# A nanobody against an HPt domain-containing protein

The target is an HPt domain-containing protein from Aurantimonas manganoxydans.

Target sequence: MVSLAHSLPDDAFPPAGEGALRSPSGQRPIDLVHLARQTAGDRSLEREVLGLFVRHLQLVGVRLETAGGLELRQIAHTLKGACRNVGAFPLADAAEASERSGFDAASLAALRAEVDETLGFVTRLAR

Starting nanobody, numbered sequentially along the chain: QVQLQESGGGLVQAGGSLRLSCAASGHTLLIGAMGWFRQAPGKEREFVGAITWSDGSTSYADSVKDRFTISRDNAKNTVYLEMNNLKPEDTAVYYCAAELFATYPLSVRSDYQYWGQGTQVTVSS

Predicted starting complex, target first:
């Protein structure tokens, strides 16, 4: 936990190729321009926000393994909001798709995969 | 980075009403939920209620539900706690708190990163 918050230096961005880990559509797991707007370019705030987001995604990943019913709806709803706030739009879309499908197996599998991809992206962004 | 300022506390007779306000400033666009906690002398800080920023969903402690109402004004970045039918047991310092990523249950104190300085509410018997 400590290492991620300290691993996002103020002036370091990954090379362009590393930041484009998602799909042929070219959509990154986090829209970094959006995040910069939300934080008004404050790099210390960006590090704090991303560190807290990593912890949130780790919790969500664990809870999705066992959740059902009302808990699944709560996880998806709050995840959707958190993701839109930081610019994790593909993950927000996956959460919304799961809600619309009534949490069918295919949409849940896609949601779990997107959580993992987004978590991996933020972690690599820190490295 | 986010600063919270409570106001509206004071002395009120049992059965009375009081409205607390909590104004958020700084990087407030990132707030996911805001809530109220209270601490009576010699007791631990306990959850009162919270509201999510995105859709206004509320959660309340059992001891205050049906008497307290939380609302928000997004344009002013302010959350309100409307307290009715106050009891001496409601006497406490009331703290406003905020978390960046709303996480259920909203009652978990350690999920809140930003805290106000508190406002005293005293309910006379």
């Amino acid at each position: 936990m400590v290492s991620l918050a300290h691993s996002l230096p103020d002036d370091a961005f990954p090379p362009a190729g590393e930041g484009a880990l998602r799909s042929p559509s070219g959509q990154r797991p986090i829209d970094l321009v959006h995040l910069a707007r939300q934080t008004a370019g404050d790099r210390s705030l960006e590090r704090e926000v991303l560190g807290l987001f990593v912890r949130h995604l780790q919790l969500v990943g664990v809870r999705l393994e066992t959740a059902g019913g009302l808990e699944l709806r709560q996880i998806a709803h709050t995840l959707k909001g958190a993701c839109r706030n930081v610019g994790a739009f593909p993950l927000a879309d996956a959460a919304e798709a799961s809600e619309r499908s009534g949490f069918d197996a295919a949409s849940l599998a896609a949601l779990r995969a997107e959580v993992d991809e987004t978590l991996g992206f933020v972690t690599r962004l820190a490295r | 980075q986010v600063q919270l300022q409570e106001s509206g506390g004071g002395l009120v007779q049992a059965g009375g009403s009081l409205r607390l306000s909590c104004a958020a400033s700084g990087h407030t666009l990132l707030i996911g939920a805001m809530g109220w906690f209270r601490q009576a002398p010699g007791k631990e800080r306990e959850f009162v209620g919270a509201i999510t920023w995105s859709d206004g969903s509320t959660s309340y402690a059992d001891s205050v539900k049906d008497r307290f109402t939380i609302s928000r004004d997004n344009a002013k970045n302010t959350v309100y706690l409307e307290m009715n039918n106050l009891k001496p047991e409601d006497t406490a310092v009331y703290y406003c708190a905020a978390e960046l990523f709303a996480t259920y249950p909203l009652s978990v104190r350690s999920d809140y990163q930003y805290w106000g300085q508190g406002t005293q509410v005293t309910v006379s018997s």

Every structure and every effect on binding described here was predicted by computer, not measured.

## The CDR1 and CDR3 contacts

Round 1 tried Leu30→Ile/Tyr104→Val. In CDR1, Leu30 lay against the target's Gln38 and Leu45, with a backbone hydrogen bond to Asn85. In CDR3, Tyr104 rested on the target's Gln74 and Thr78, its backbone bonding to Arg63. The variant was a poorer predicted binder. Ile30 traded Gln38 for Val49, while Val104 kept tyrosine's partners, so the contacts offered no clear explanation.

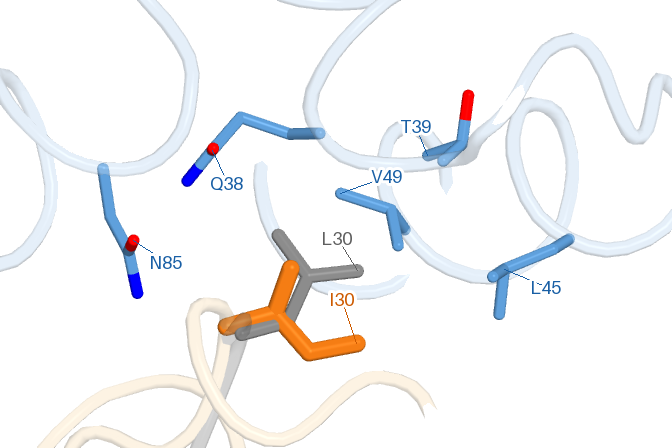
Leu30→Ile, with the old side chain gray, the new one orange, and target residues including Gln38, Leu45 and Val49 blue. These views use one predicted model apiece and draw its polar contacts as dashes; the description keeps to bonds found in a majority of the models.

Round 2 made Phe101→Tyr/Ala102→Pro in CDR3. Phe101 nestled among the target's Leu52, Phe53, His56, Ala82 and Val86, whereas Ala102 only grazed His56 and Thr78. Predicted binding was far weaker, and no reliable pose emerged. A hydroxyl may have suited this largely nonpolar site badly, or proline may have distorted the loop.

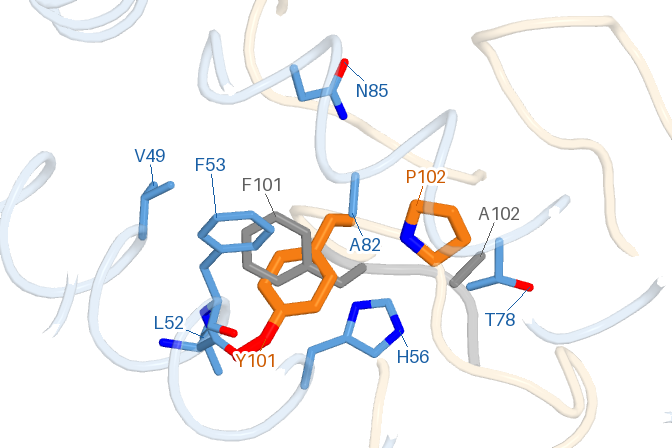
Phe101→Tyr/Ala102→Pro near the target's Leu52, Phe53, His56 and Thr78.

Round 3 tested Gln113→Glu/Tyr114→His at the end of CDR3, where Gln113 leaned on the target's Leu52 and Tyr114 hydrogen-bonded to Glu48. The modelled interface deteriorated. Glu113 scarcely reached Leu52, and His114 found no lasting partner. Histidine was perhaps too short, and a new negative charge near Glu48 may have been unwelcome.

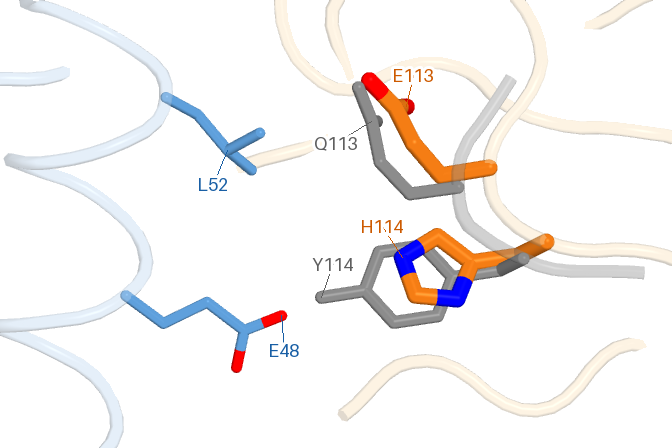
Gln113→Glu/Tyr114→His beside the target's Glu48 and Leu52.

Round 4 combined Leu29→Tyr/Leu30→Ile in CDR1. Leu29 only brushed the target's Gln38 and Asn85, while Leu30 held Gln38, Leu45 and Asn85. The pair came out behind in the prediction. Tyr29 took over the backbone bond to Asn85, but Ile30 made only faint contacts, suggesting a shifted loop with looser packing.

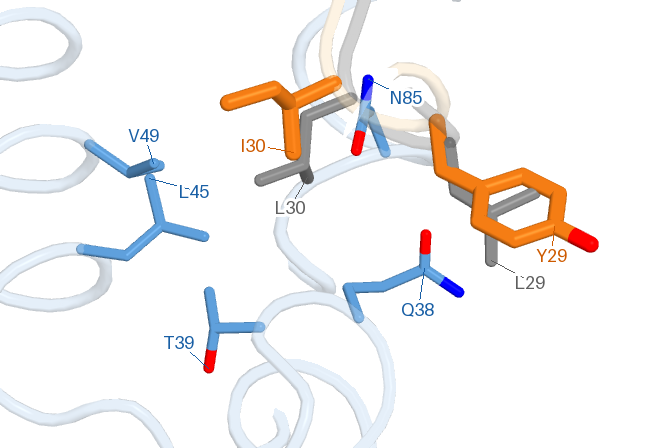
Leu29→Tyr/Leu30→Ile near the target's Gln38, Leu45 and Asn85.

## CDR2 and the surface around His77 and Thr78

Round 5 introduced Leu29→Met/Ser54→Asp. Leu29 sat at the fringe of the target's Gln38 and Asn85, and Ser54, in CDR2, was only just in reach of His77. Predicted binding was stronger, and this became the working design. Met29 remained peripheral, but Asp54 hydrogen-bonded to His77. Carboxylates pair well with histidine, making that bond a plausible cause, though neither substitution was tested alone.

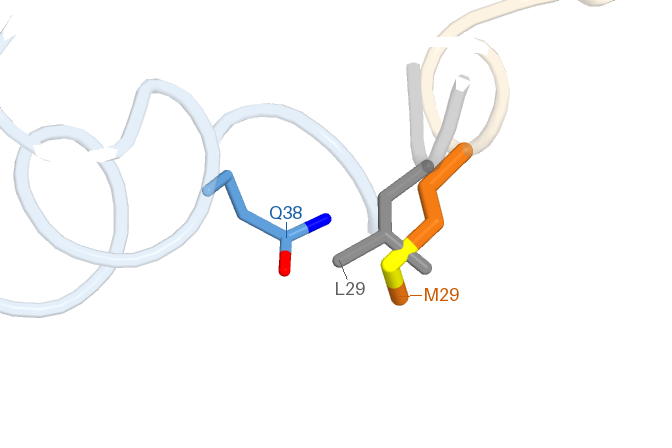
Leu29→Met next to the target's Gln38.

Round 6 tried Gly32→Phe/Tyr104→Gly. Gly32, in CDR1, had no consistent contact, while Tyr104 covered the target's Gln74 and Thr78 and bonded to Arg63. The combination was expected to hurt. Phe32 reached the target's Thr78, Gly81 and Ala82, but Gly104 hardly engaged anything. The binder's Asp55 also lost its bond to His77, and its Leu100 left Leu52. These losses apparently outweighed the new contacts.

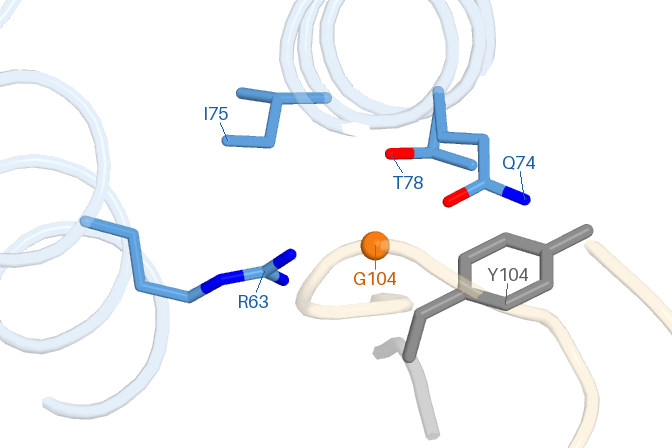
Tyr104→Gly opposite the target's Arg63, Gln74, Ile75 and Thr78.

Round 7 made Met29→Leu/Tyr104→Gly, changing a light contact with the target's Gln38 and Asn85 along with the ring on Gln74 and Thr78. This was a far poorer predicted binder, with no dependable pose. Leucine had been tolerated at 29 in the starting design, so suspicion fell mainly on glycine, which removes packing and loosens a loop.

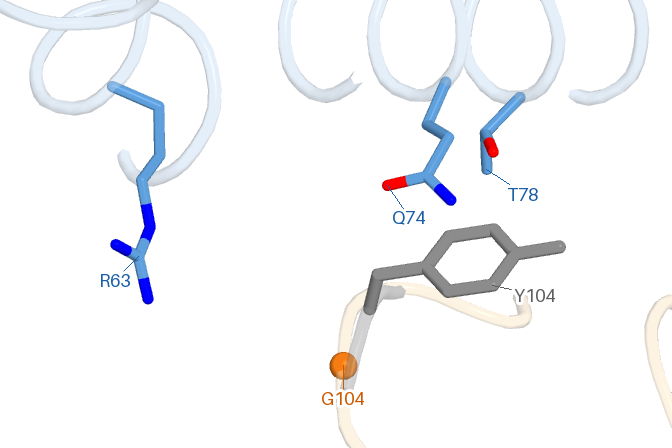
Tyr104→Gly with the target's Arg63, Gln74 and Thr78.

## CDR3 along the Glu48 to Arg63 helix

Round 8 tested Thr103→Asp/Gln113→Val. In the working design, Thr103 skimmed the target's His56, Leu59 and Arg63, and Gln113 lay on Leu52. The modelled interface deteriorated sharply, leaving no trustworthy pose. Partly burying a charge at 103, or shortening the side chain at 113, could have been responsible.

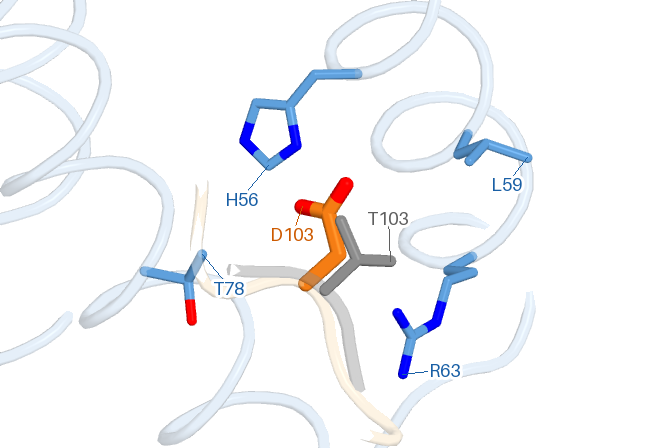
Thr103→Asp near the target's His56, Leu59 and Arg63.

Round 9 paired Tyr104→Phe/Tyr114→Lys. The first tyrosine contacted the target's Arg63, Gln74 and Thr78, and the second bonded to Glu48. Predicted binding was weaker. Phe104 kept the same partners and Lys114 formed a salt bridge with Glu48, although the binder's framework residue Gln1 slipped off Leu45. Exposed salt bridges often gain little over contact with water, but the cause remained uncertain.

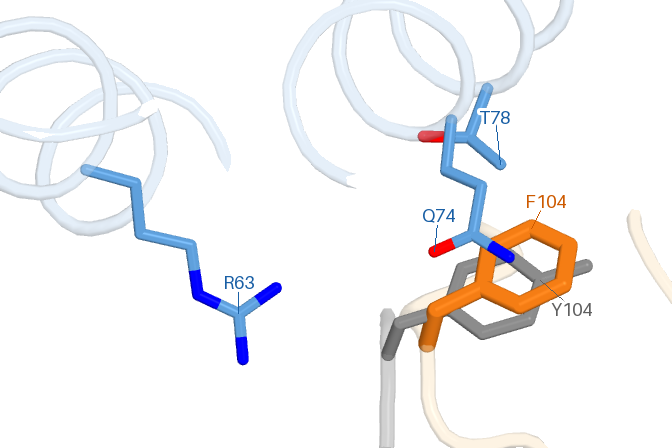
Tyr104→Phe against the target's Arg63, Gln74 and Thr78.

Round 10 replaced two CDR3 rings through Phe101→Met/Tyr104→Val. Phe101 occupied the site lined by the target's Leu52, Phe53 and His56, and Tyr104 lay over Gln74 and Thr78. The variant came out behind in the prediction. Met101 kept the nonpolar partners but lost His56, Val104 lost the backbone bond to Arg63, and the binder's Gln1 again left Leu45. The loop probably sat less snugly.

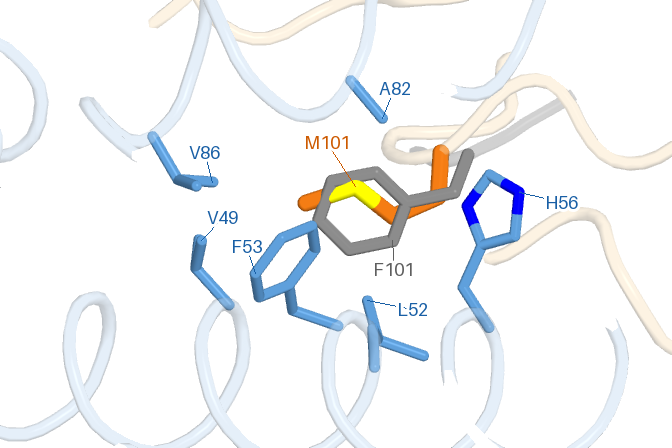
Phe101→Met among the target's Leu52, Phe53, His56, Ala82 and Val86.

## The Leu45 patch

Round 11 tried His27→Phe/Tyr104→Asp. His27, in CDR1, rested on the target's Leu45, and Tyr104 spanned Arg63, Gln74 and Thr78. The pair was expected to hurt. Phe27 added the target's Gln38 and Thr39, but the binder's Gln1 and Leu30 lost Leu45, with Leu30 moving onto Val49 and Asn85. Asp104 retained only a glancing contact with Gln74, probably being too short and polar to replace a ring.

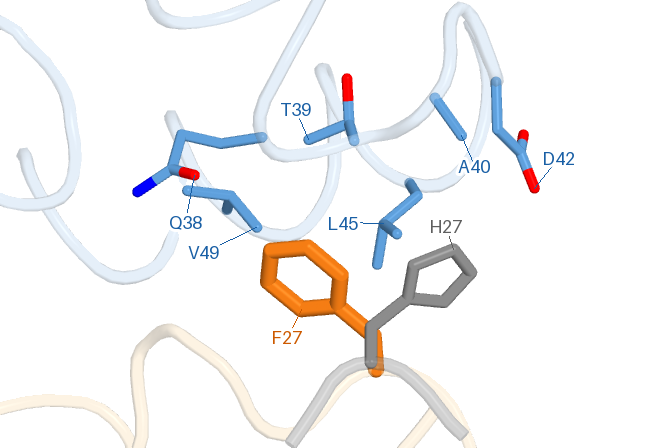
His27→Phe near the target's Gln38, Thr39 and Leu45.

Round 12 made Leu30→Ile/Tyr104→Gly, altering the residue on the target's Leu45 and the one on Gln74 and Thr78. Predicted binding was much weaker, and no convincing pose was found. Both substitutions had appeared in earlier setbacks, and together they may have loosened two separate anchors.

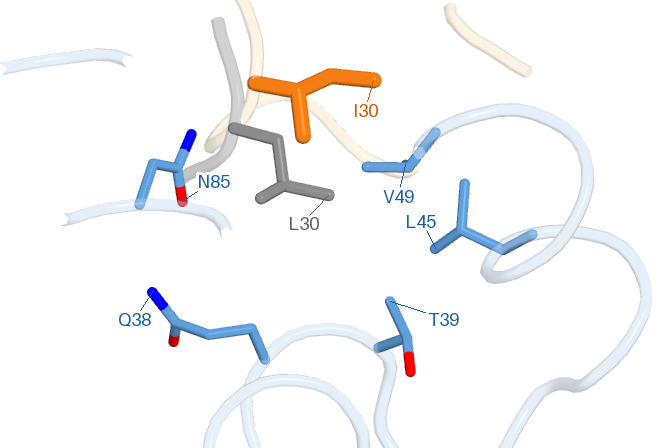
Leu30→Ile beside the target's Gln38, Leu45 and Val49.

## The Phe53 site and its neighbours

Round 13 tested Phe101→Thr/Thr103→Trp. Phe101 filled the site around the target's Phe53, while Thr103 lightly met His56, Leu59 and Arg63. The result was a poorer predicted binder. Thr101 held only Ala82, whereas Trp103 spread across the target's Phe53, His56, Val60, Thr78, Leu79 and Ala82 and hydrogen-bonded to His56. The binder's Met29 engaged Gln38, but its Tyr104 and Tyr114 lost their bonds to Arg63 and Glu48. Filling the site from position 103 seemingly displaced the rest of the loop.

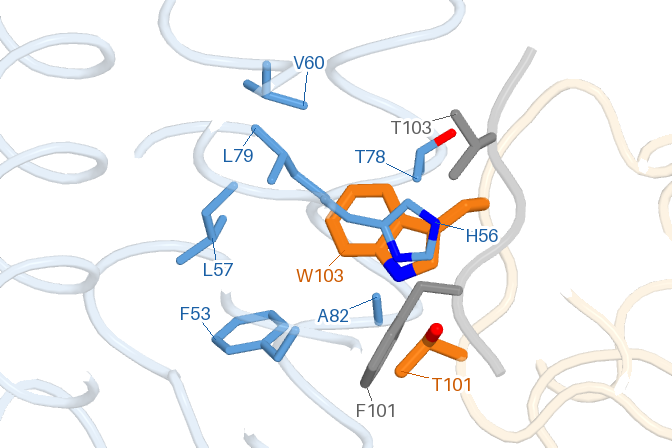
Phe101→Thr/Thr103→Trp among the target's Phe53, His56, Val60, Leu79 and Ala82.

Round 14 combined Phe101→Ile/Tyr104→Arg, exchanging the rings that lay against the target's Phe53 and Thr78, respectively. It came out far behind in the prediction, without a credible pose. Arginine may have been repelled by the target's nearby Arg63, and isoleucine offered less bulk than phenylalanine.

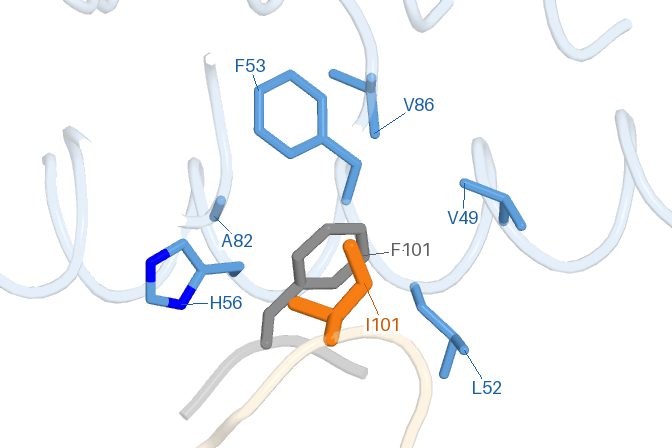
Phe101→Ile near the target's Leu52, Phe53, His56 and Val86.

Round 15 made Phe101→Lys/Thr103→Ile. Phe101 was enclosed by the target's Leu52, Phe53, His56, Ala82 and Val86, and Thr103 had only marginal contacts around His56. The modelled interface deteriorated greatly, and the binder could not be placed reliably. Burying lysine's charge among nonpolar residues was the likeliest cost, although Ile103 may have contributed.

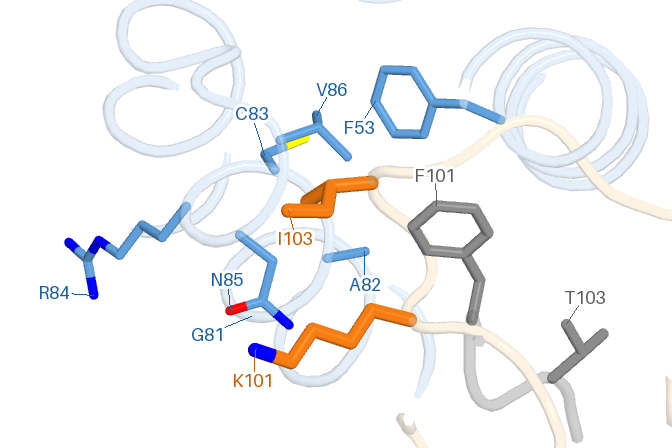
Phe101→Lys/Thr103→Ile laid onto the earlier design's pose, near the target's Phe53, Ala82 and Val86.

Round 16 tried Phe101→Ile/Tyr104→Trp, again changing the residue in the target's Phe53 site and the one over Gln74 and Thr78. This was a better predicted binder and became the working design. Ile101 kept Leu52, Phe53 and His56, while Trp104 preserved tyrosine's contacts and added the target's Ile75. The binder's Met29 gained a backbone bond to Gln38, its Leu30 reached Val49, and its Thr103 settled on His56. Round 14 differed only at 104, so tryptophan far outperformed arginine there, probably through its broad, uncharged ring. Whether Ile101 itself helped was unresolved.

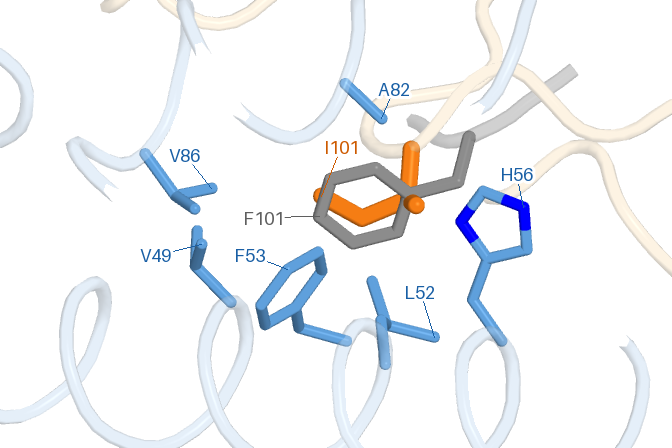
Phe101→Ile within reach of the target's Leu52, Phe53 and His56.

## CDR1 beside Asn85

Round 17 tested Leu30→Ile/Ile31→Ser. Leu30 now contacted the target's Gln38, Thr39, Leu45 and Val49 and bonded through its backbone to Asn85, which Ile31 only grazed. Predicted binding was far weaker, with no well-defined pose. Isoleucine's branching near the backbone may have fitted poorly at 30, or Ile31 may have been supporting the loop.

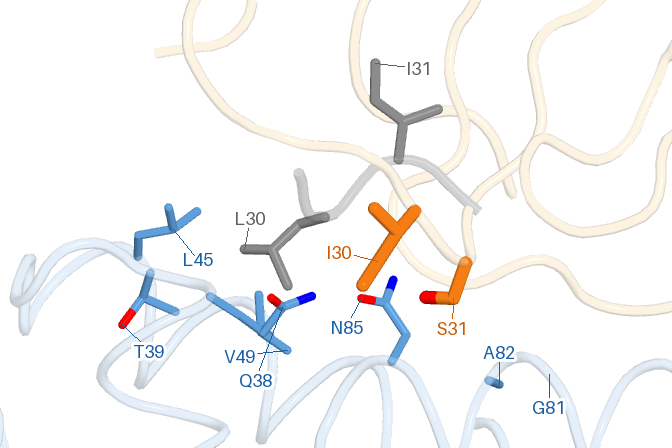
Leu30→Ile/Ile31→Ser laid onto the earlier design's pose, near the target's Gln38, Leu45, Val49 and Asn85.

## The whole interface

The best design came from round 16 and carried Leu29→Met/Ser54→Asp/Phe101→Ile/Tyr104→Trp. It was a far better predicted binder than the start, though its interface was modelled with only moderate confidence.

Final sequence: QVQLQESGGGLVQAGGSLRLSCAASGHTMLIGAMGWFRQAPGKEREFVGAITWDDGSTSYADSVKDRFTISRDNAKNTVYLEMNNLKPEDTAVYYCAAELIATWPLSVRSDYQYWGQGTQVTVSS

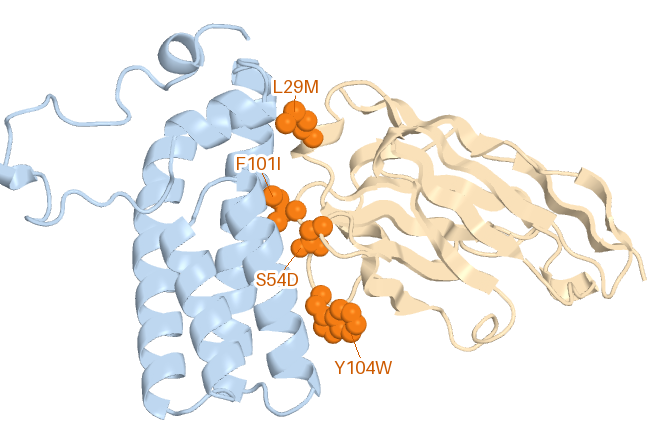
The final complex, with the target pale blue, the binder pale orange and the side chains that differ from the start as orange spheres.

Against this target, the predictions favor a binder anchored by CDR3. Position 101 suits a sizeable nonpolar side chain against the target's Leu52, Phe53 and His56, and position 104 a large aromatic over Gln74, Ile75 and Thr78, with its backbone bonded to Arg63. Isoleucine with tryptophan was the best pairing tried.

Around that core, they favor keeping the binder's His27 and Leu30 on the target's Leu45, Leu100 and Gln113 on Leu52, Thr103 on His56, and Tyr114 bonded to Glu48. Aspartates in CDR2 suit the target's His77, although Asp55, rather than Asp54, made that bond in the final model.

The predictions disfavor variants with a charge at 101, 103 or 104, a small residue at 104, or isoleucine at 30, though each was tested only alongside another substitution. New contacts were a poor trade when they displaced established ones.